Minibinder design against NADH-quinone oxidoreductase subunit C

Target, NADH-quinone oxidoreductase subunit C from Acidimicrobiia (possibly a single domain): MRGQVVLHPDRDGYVAVVERLRSAGYWMCVDLCGVDYLGHPAGRWLPDGVTAERFEVVLNLLNHTEHTRIRVRLQVPADDPVVPTISHLHPGVSNHERETFDLFGIAFDGHPDPSRILMPPGWVGHPLRKDDAPARIPVQFKGAAS

Starting binder, 69 residues: GLNEMSIFFDKGDRILKITFYDEDYDAQYSFDFDLDKKEVYYSDNKDRKEISKEEALKQVKSLYEELIS

Predicted structure:
């Protein structure tokens, strides 16, 4: 069974790392997703020197020629949940970034169409945040408490 | 077997850290490339020692090939 190569850039280096990986043959984005670690500080393993944050963006890239994959794990702070978009490098990731915003509230700075994709327009909240209210009220339902 | 190769660059100290973990994350083999001092340190769970850059790159390549085999 093959092991996993994992890169841990900071947000400032994230785009540059993805650009470098494309140059090295990692043209295929398999997946991009968010994680909320609220209440679970031991729920992940990070190398020494990497500061654990509340949120994480996980990007999986594939080199089709070498049959190798690389994972990028980006720590995202709760008080500034913003990372740069990579939709200009991987257009197929655009909807994954929109989904991650819908579900976790992690914004992708520079995204060409940041509108909600899974939730109705005007929806308040991010349903996969562990502290989000469990009442996911449809847009036309008035008077419900949040 | 090896389960993960993690790569991290510490911008403050300018150290490139490459760490290999076994399946349980119990054993780890770390290579710290200090870009300013031009020194490389190898660590396992027990010891830390300076090694040459050439030896470090040889070992990293060997461990990487084991990881993806």
């Amino acid at each position: 069974m093959r092991g996993q190569v994992v890169l841990h850039p900071d947000r400032d280096g994230y785009v540059a790392v993805v650009e470098r990986l494309r140059s090295a043959g990692y043209w295929m984005c398999v997946d991009l997703c968010g994680v909320d670690y609220l209440g679970h500080p031991a729920g992940r393993w990070l190398p020494d020197g990497v500061t654990a944050e509340r949120f994480e963006v996980v990007l999986n890239l594939l080199n089709h020629t070498e049959h190798t994959r690389i994972r990028v794990r980006l720590q995202v702070p709760a008080d500034d949940p913003v990372v740069p978009t990579i939709s200009h490098l991987h257009p197929g990731v655009s909807n994954h970034e929109r989904e991650t915003f819908d579900l976790f509230g992690i914004a992708f700075d520079g995204h060409p169409d940041p509108s909600r994709i899974l939730m109705p327009p005007g929806w308040v909240g991010h349903p996969l945040r562990k502290d989000d209210a469990p009442a996911r009220i449809p847009v036309q339902f008035k008077g419900a408490a949040s | 077997g090896l389960n993960e190769m993690s790569i991290f660059f510490d911008k403050g100290d300018r150290i490139l850290k490459i760490t290999f973990y076994d399946e349980d994350y119990d054993a780890q083999y770390s290579f710290d490339f200090d870009l300013d001092k031009k020194e490389v340190y190898y660590s396992d769970n027990k010891d830390r020692k300076e090694i040459s850059k050439e030896e470090a790159l040889k070992q990293v390549k060997s461990l990487y090939e084991e990881l993806i085999s």

The site on the target comprised the strand from Gln4 to Leu7, flanked by Arg2, Gly3, His8, Asp10 and Asp12, a loop bearing Trp45 and Pro47 to Val50, and the strand residues Thr68 and Arg73. All structures and effects below came from computational prediction rather than measurement. Every mutation was made in the binder, whose starting sequence could not be placed reliably on the target.

1. The first step put methionine in place of Glu4 and glycine in place of Met5 on the first strand, and arginine in place of Tyr21 on the second. None had assignable contacts. With these in place, predicted binding fell. The placement remained uncertain, so contacts offered no explanation.

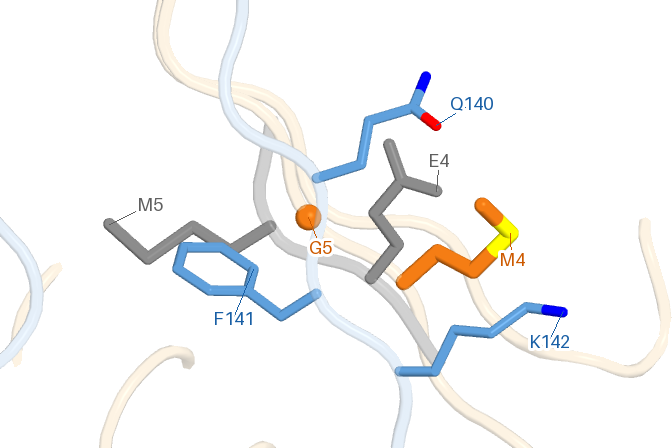
Methionine in place of Glu4 and glycine in place of Met5, overlaid near target Gln140, Phe141 and Lys142, with old side chains gray, new ones orange and target residues blue. Only one of the repeated predictions is pictured each time, with dashes for its possible hydrogen bonds; the description keeps to bonds found in a majority of the models.

2. Glutamine went in place of Tyr25, a loop residue with no defined partner. The mutation was predicted to be favorable for binding and gave the new running best. The binder now took a definite position, its first strand paired with the target's through backbone hydrogen bonds. Gln25 itself made no lasting contact, leaving the gain unexplained.

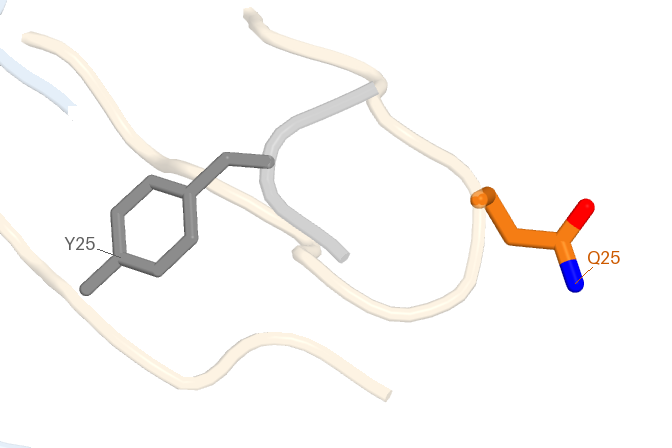
Glutamine in place of Tyr25, with the designs overlaid.

3. This step combined glutamate in place of Lys17, tyrosine in place of Gln25 and glutamine in place of Ser69. Lys17, on the second strand, had grazed target Asp48, Gln25 had no stable partner, and the terminal Ser69 had brushed target Met1 and Arg2. The set seemed to hurt predicted binding badly. The binder lost its definite position, and no single mutation could be blamed from this step.

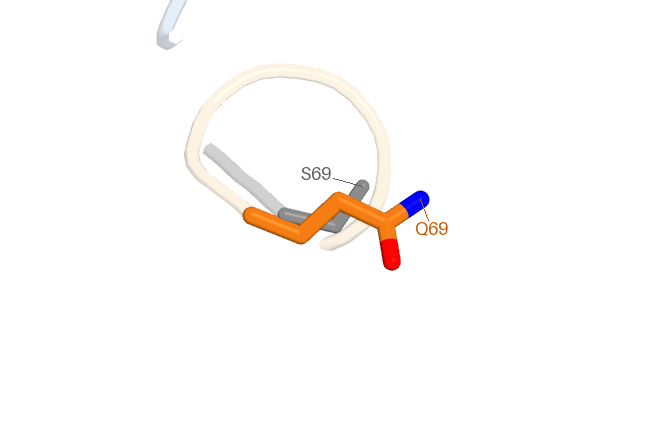
Glutamine in place of Ser69, with the designs overlaid.

4. Glutamate went in place of Leu67, a helix residue that had rested against target Gly3 and shared a backbone hydrogen bond with it. With glutamate there, modelled binding fell steeply, and the placement became unreliable. Glutamate has the same backbone groups, so the likelier cause was putting a charge where a nonpolar side chain had packed.

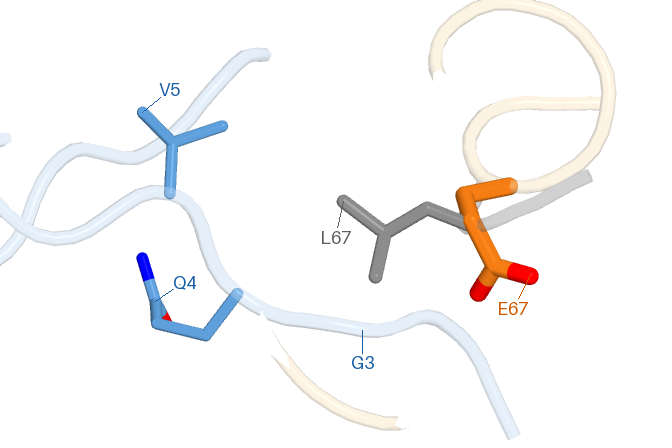
Glutamate in place of Leu67, overlaid beside target Gly3, Gln4 and Val5.

5. Glutamate in place of Lys17, which had lightly touched target Asp48, was tried alone. It was strongly unfavorable for predicted binding. No dependable complex emerged, plausibly because the new carboxylate repelled Asp48. This mutation could have sufficed for the loss in step 3.

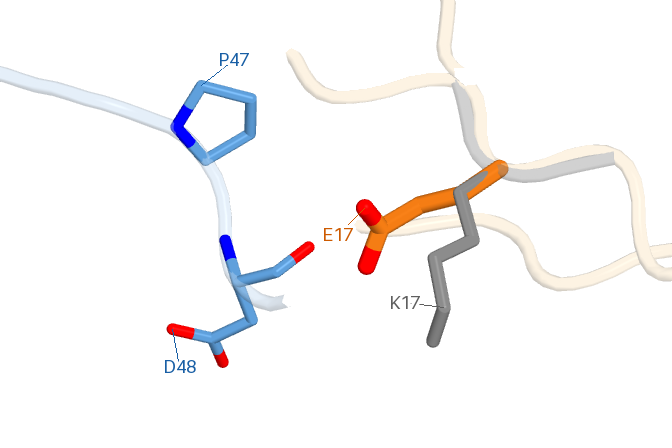
Glutamate in place of Lys17, overlaid beside target Pro47 and Asp48.

6. Threonine went in place of Phe9, a first-strand residue without a persistent target contact. This seemed to hurt computed binding severely, and the binder's position became uncertain. Interface contacts did not explain it, though the ring may have supported the binder's own core.

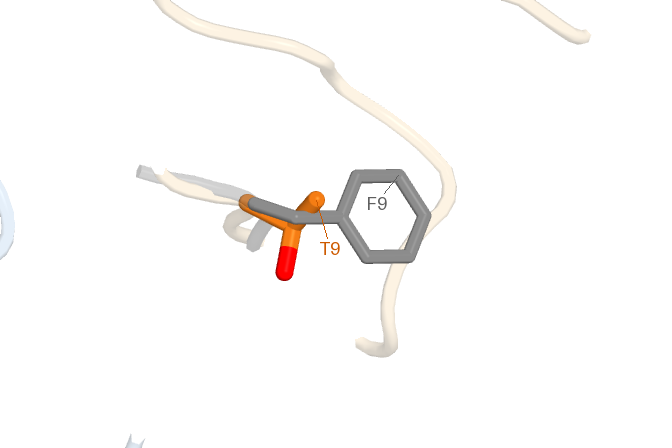
Threonine in place of Phe9, with the designs overlaid.

7. Isoleucine in place of Glu4 came with threonine in place of Ile7 and glutamine in place of Ser69. Glu4 had lain against target Val6 and Trp45, and Ser69 had skimmed target Met1 and Arg2. Ile7 had formed backbone hydrogen bonds with target Val6 and His8 while leaning on Leu7. With these mutations in place, predicted binding dropped sharply. No contacts could be trusted. A smaller, more polar residue at position 7 may have undermined the paired strand, but it was not tested alone.

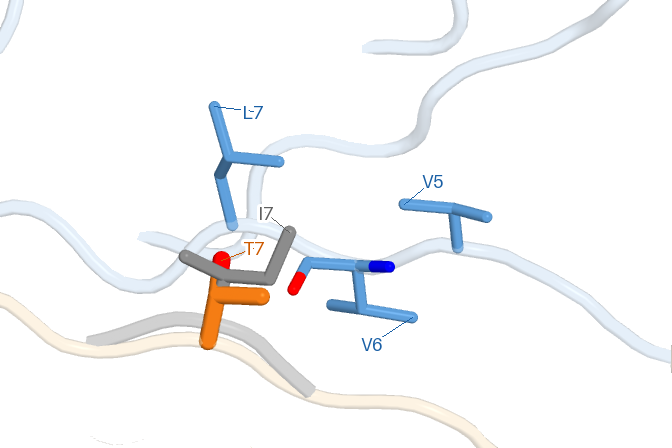
Threonine in place of Ile7, overlaid beside target Val5, Val6 and Leu7.

8. This step put tyrosine in place of Ile7, asparagine in place of Lys11 and phenylalanine in place of Ser69. Ile7 had paired with the target strand, the loop residue Lys11 had formed a salt bridge with target Asp10, and Ser69 had just reached the target's first residues. The combination was computed to be highly unfavorable for binding. The complex became ill defined, perhaps through crowding at position 7 or loss of the charge facing Asp10.

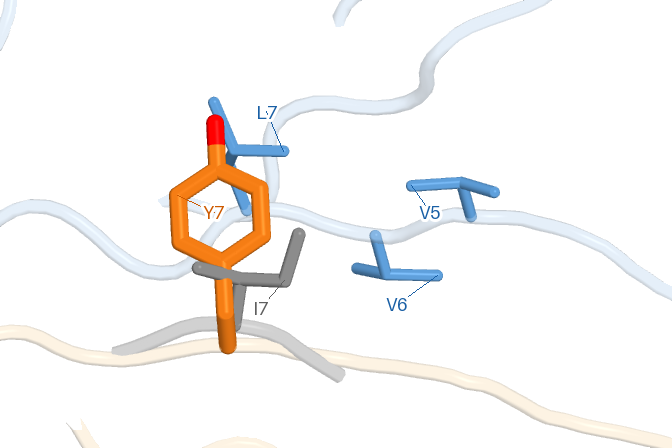
Tyrosine in place of Ile7, overlaid beside target Val5, Val6 and Leu7.

9. Glutamate went in place of Asn3, isoleucine in place of Met5 and arginine in place of Glu50. The backbones of Asn3 and Met5 had hydrogen-bonded to target Gln4, and Met5 had also bonded to target Val6 and packed against Val5. Glu50, on the fifth strand, had no regular partner. Together they seemed to hurt predicted binding greatly, leaving no reliable placement. Branched isoleucine may have fitted worse than flexible methionine, although the effects could not be separated.

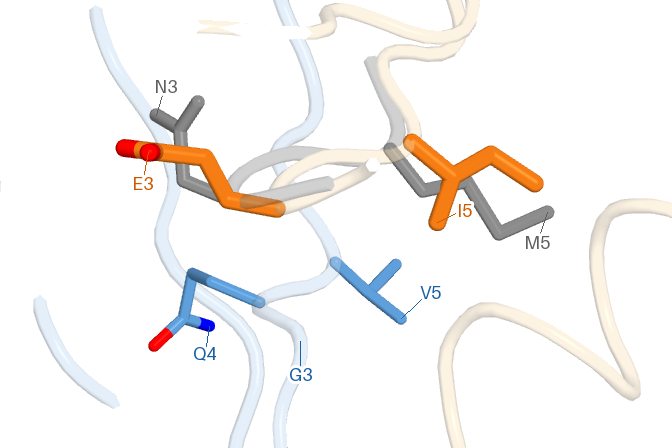
Isoleucine in place of Met5 and glutamate in place of Asn3, with target Gly3, Gln4 and Val5.

10. Asparagine in place of Asp13, in a loop, accompanied leucine in place of Tyr21 and leucine in place of Lys61, in the helix. Only Tyr21 had consistently touched the target, at Trp45. With these in place, predicted binding rose markedly, and all three entered the running best. Leu21 still met Trp45. Binder Phe8 gained contact with target Pro47, while binder Ser6 left Pro47 and binder Glu4 left Trp45. The smaller leucine may have let the sheet settle differently against the target loop, but the other mutations could have helped through the fold.

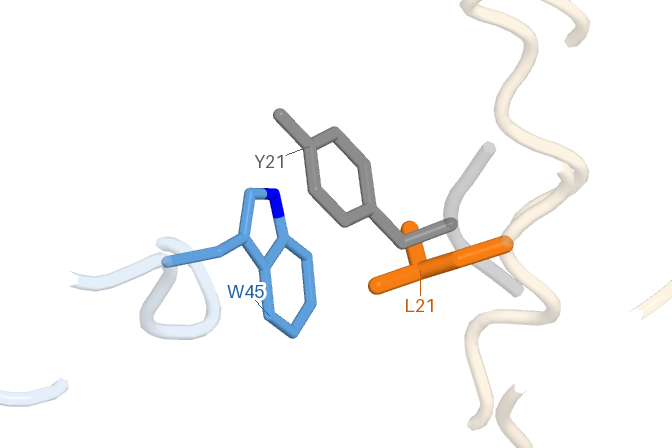
Leucine in place of Tyr21, with target Trp45.

11. Threonine in place of Phe9, still without a stable target contact, was tried on this running best. It was very unfavorable for modelled binding. The binder kept a definite position and its Ser6 regained target Pro47, but its Lys11 lost the salt bridge to target Asp10. As in step 6, this suggested an indirect, structural role for Phe9.

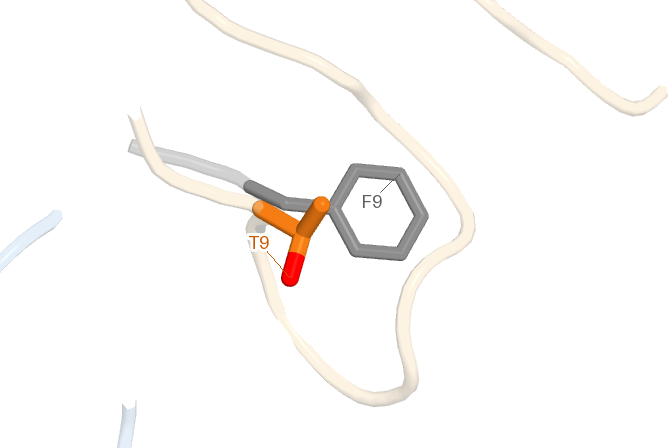
Threonine in place of Phe9.

12. Tryptophan went in place of Phe8, whose ring had nestled against target His8, Pro47, Gly49 and Val50. The mutation seemed to hurt predicted binding. Tryptophan kept those partners and added target Asp48, so the larger ring probably fitted less well despite reaching further.

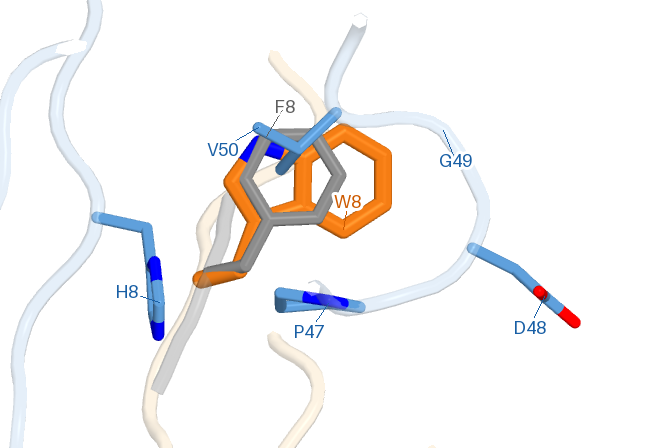
Tryptophan in place of Phe8, with target His8 and Pro47 to Val50.

13. Serine went in place of Phe8, at the same patch between target His8 and the Pro47 loop. With serine there, computed binding fell a long way. Ser8 touched only His8, and a new salt bridge from binder Lys11 to target Asp12 did not compensate. The small polar side chain presumably left the loop's nonpolar surface uncovered.

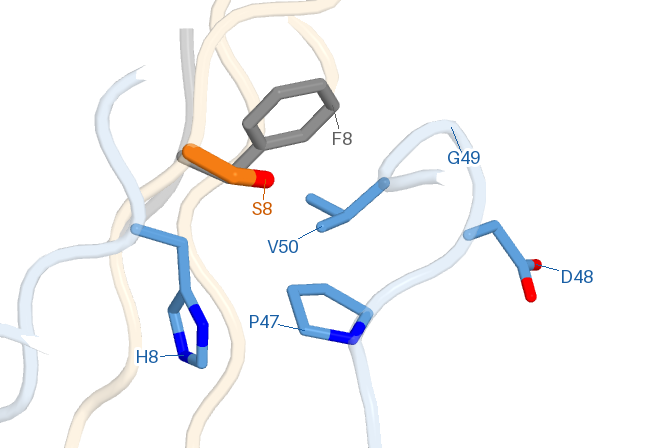
Serine in place of Phe8, with target His8 and Pro47 to Val50.

14. This step put leucine in place of Glu4, asparagine in place of Ile7 and leucine in place of Ser69. Glu4 had touched target Val6, Ile7 had lain along target Val6 to His8, and Ser69 had grazed target Met1 and Arg2. The set was predicted to be strongly unfavorable for binding, and the placement became unreliable. Asparagine is polar and a poor strand former, making it a plausible cause, though every Ile7 variant also altered Ser69 and another residue.

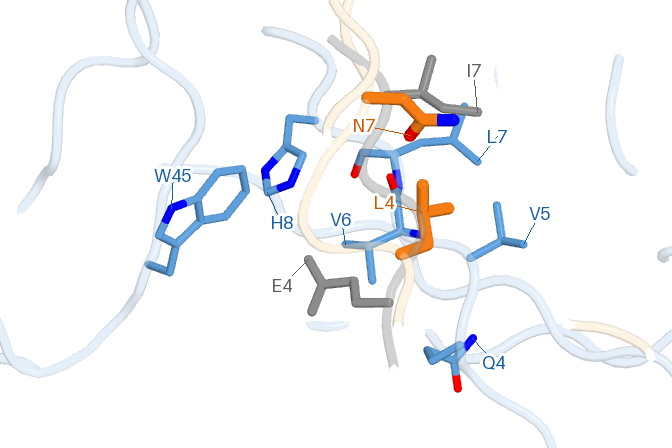
Asparagine in place of Ile7 and leucine in place of Glu4, overlaid beside target Gln4 to His8 and Trp45.

15. Tyrosine went in place of Gln25, which had no lasting contact, restoring the starting residue. This seemed to help predicted binding and gave the new running best. Tyr25 only brushed target Trp45, a thin explanation for the gain. The contrast with step 2 suggested that the preference depended on the mutations from step 10, perhaps Leu21 beside the same tryptophan.

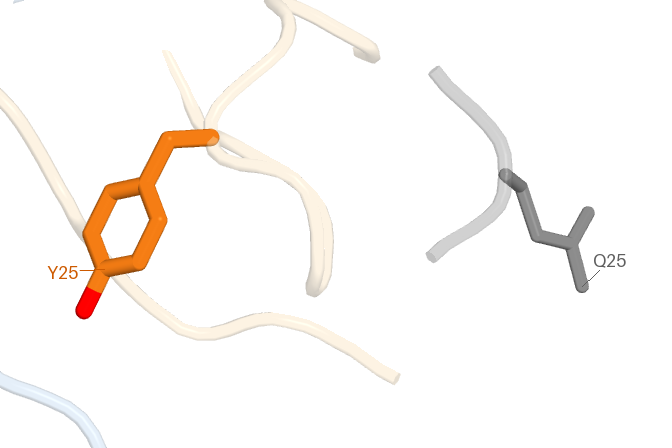
Tyrosine in place of Gln25, with the designs overlaid.

16. Isoleucine went in place of Glu50, which had no regular target partner. With it in place, predicted binding stayed about level, and the running best was unchanged. Ile50 made no steady contact either, consistent with a position outside the interface.

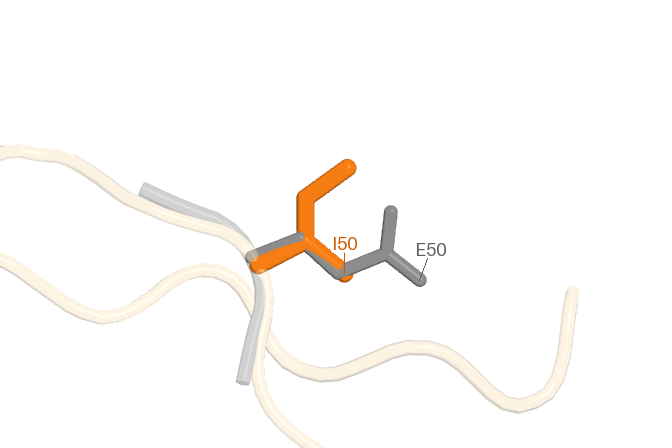
Isoleucine in place of Glu50.

The best design came from step 15 and was predicted to bind far better than the start. It carried asparagine in place of Asp13, leucine in place of Tyr21 and leucine in place of Lys61.

Final binder: GLNEMSIFFDKGNRILKITFLDEDYDAQYSFDFDLDKKEVYYSDNKDRKEISKEEALKQVLSLYEELIS

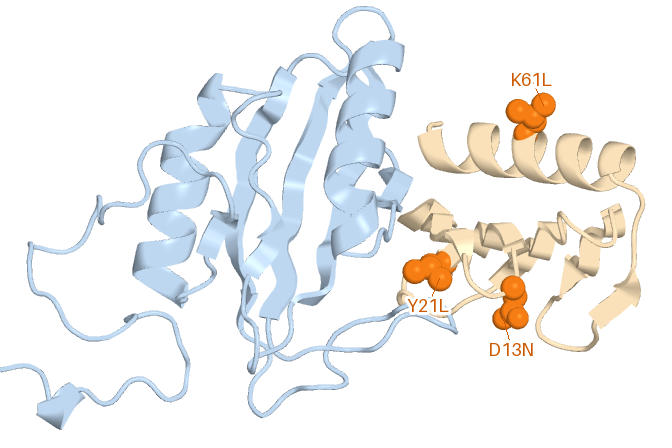
The final complex, with the target pale blue, the binder pale orange and side chains that differ from the start as orange spheres.

The predictions favored a binder that paired with the target strand, using the backbones of Asn3, Met5 and Ile7 to bond with target Gln4, Val6 and His8. Nonpolar side chains accompanied the pairing: Met5 and Tyr64 on target Val5, Ile7 on target Leu7, and Leu67 on target Gly3. Backbone hydrogen bonds from Leu67 and Ile68 tied the helix end to target Gly3 and Arg2.

Against the target's Pro47 loop, binder position 8 did best with a medium-sized aromatic ring. Binder Ser6, Thr19 and Leu21 covered target Trp45, with Ser6 also hydrogen-bonding to target His8. Positive side chains suited the acidic edges, where Lys11 paired with target Asp10 and Lys17 bonded to the backbone of target Asp48. Position 25 depended on its surroundings, and position 50 tolerated isoleucine.

The predictions argued against glutamate at binder positions 17 or 67, tryptophan or serine at 8, and threonine at 9, even though Phe9 had no steady target contact. They also disfavored polar or bulky replacements for Ile7, though only on the evidence of combined mutations.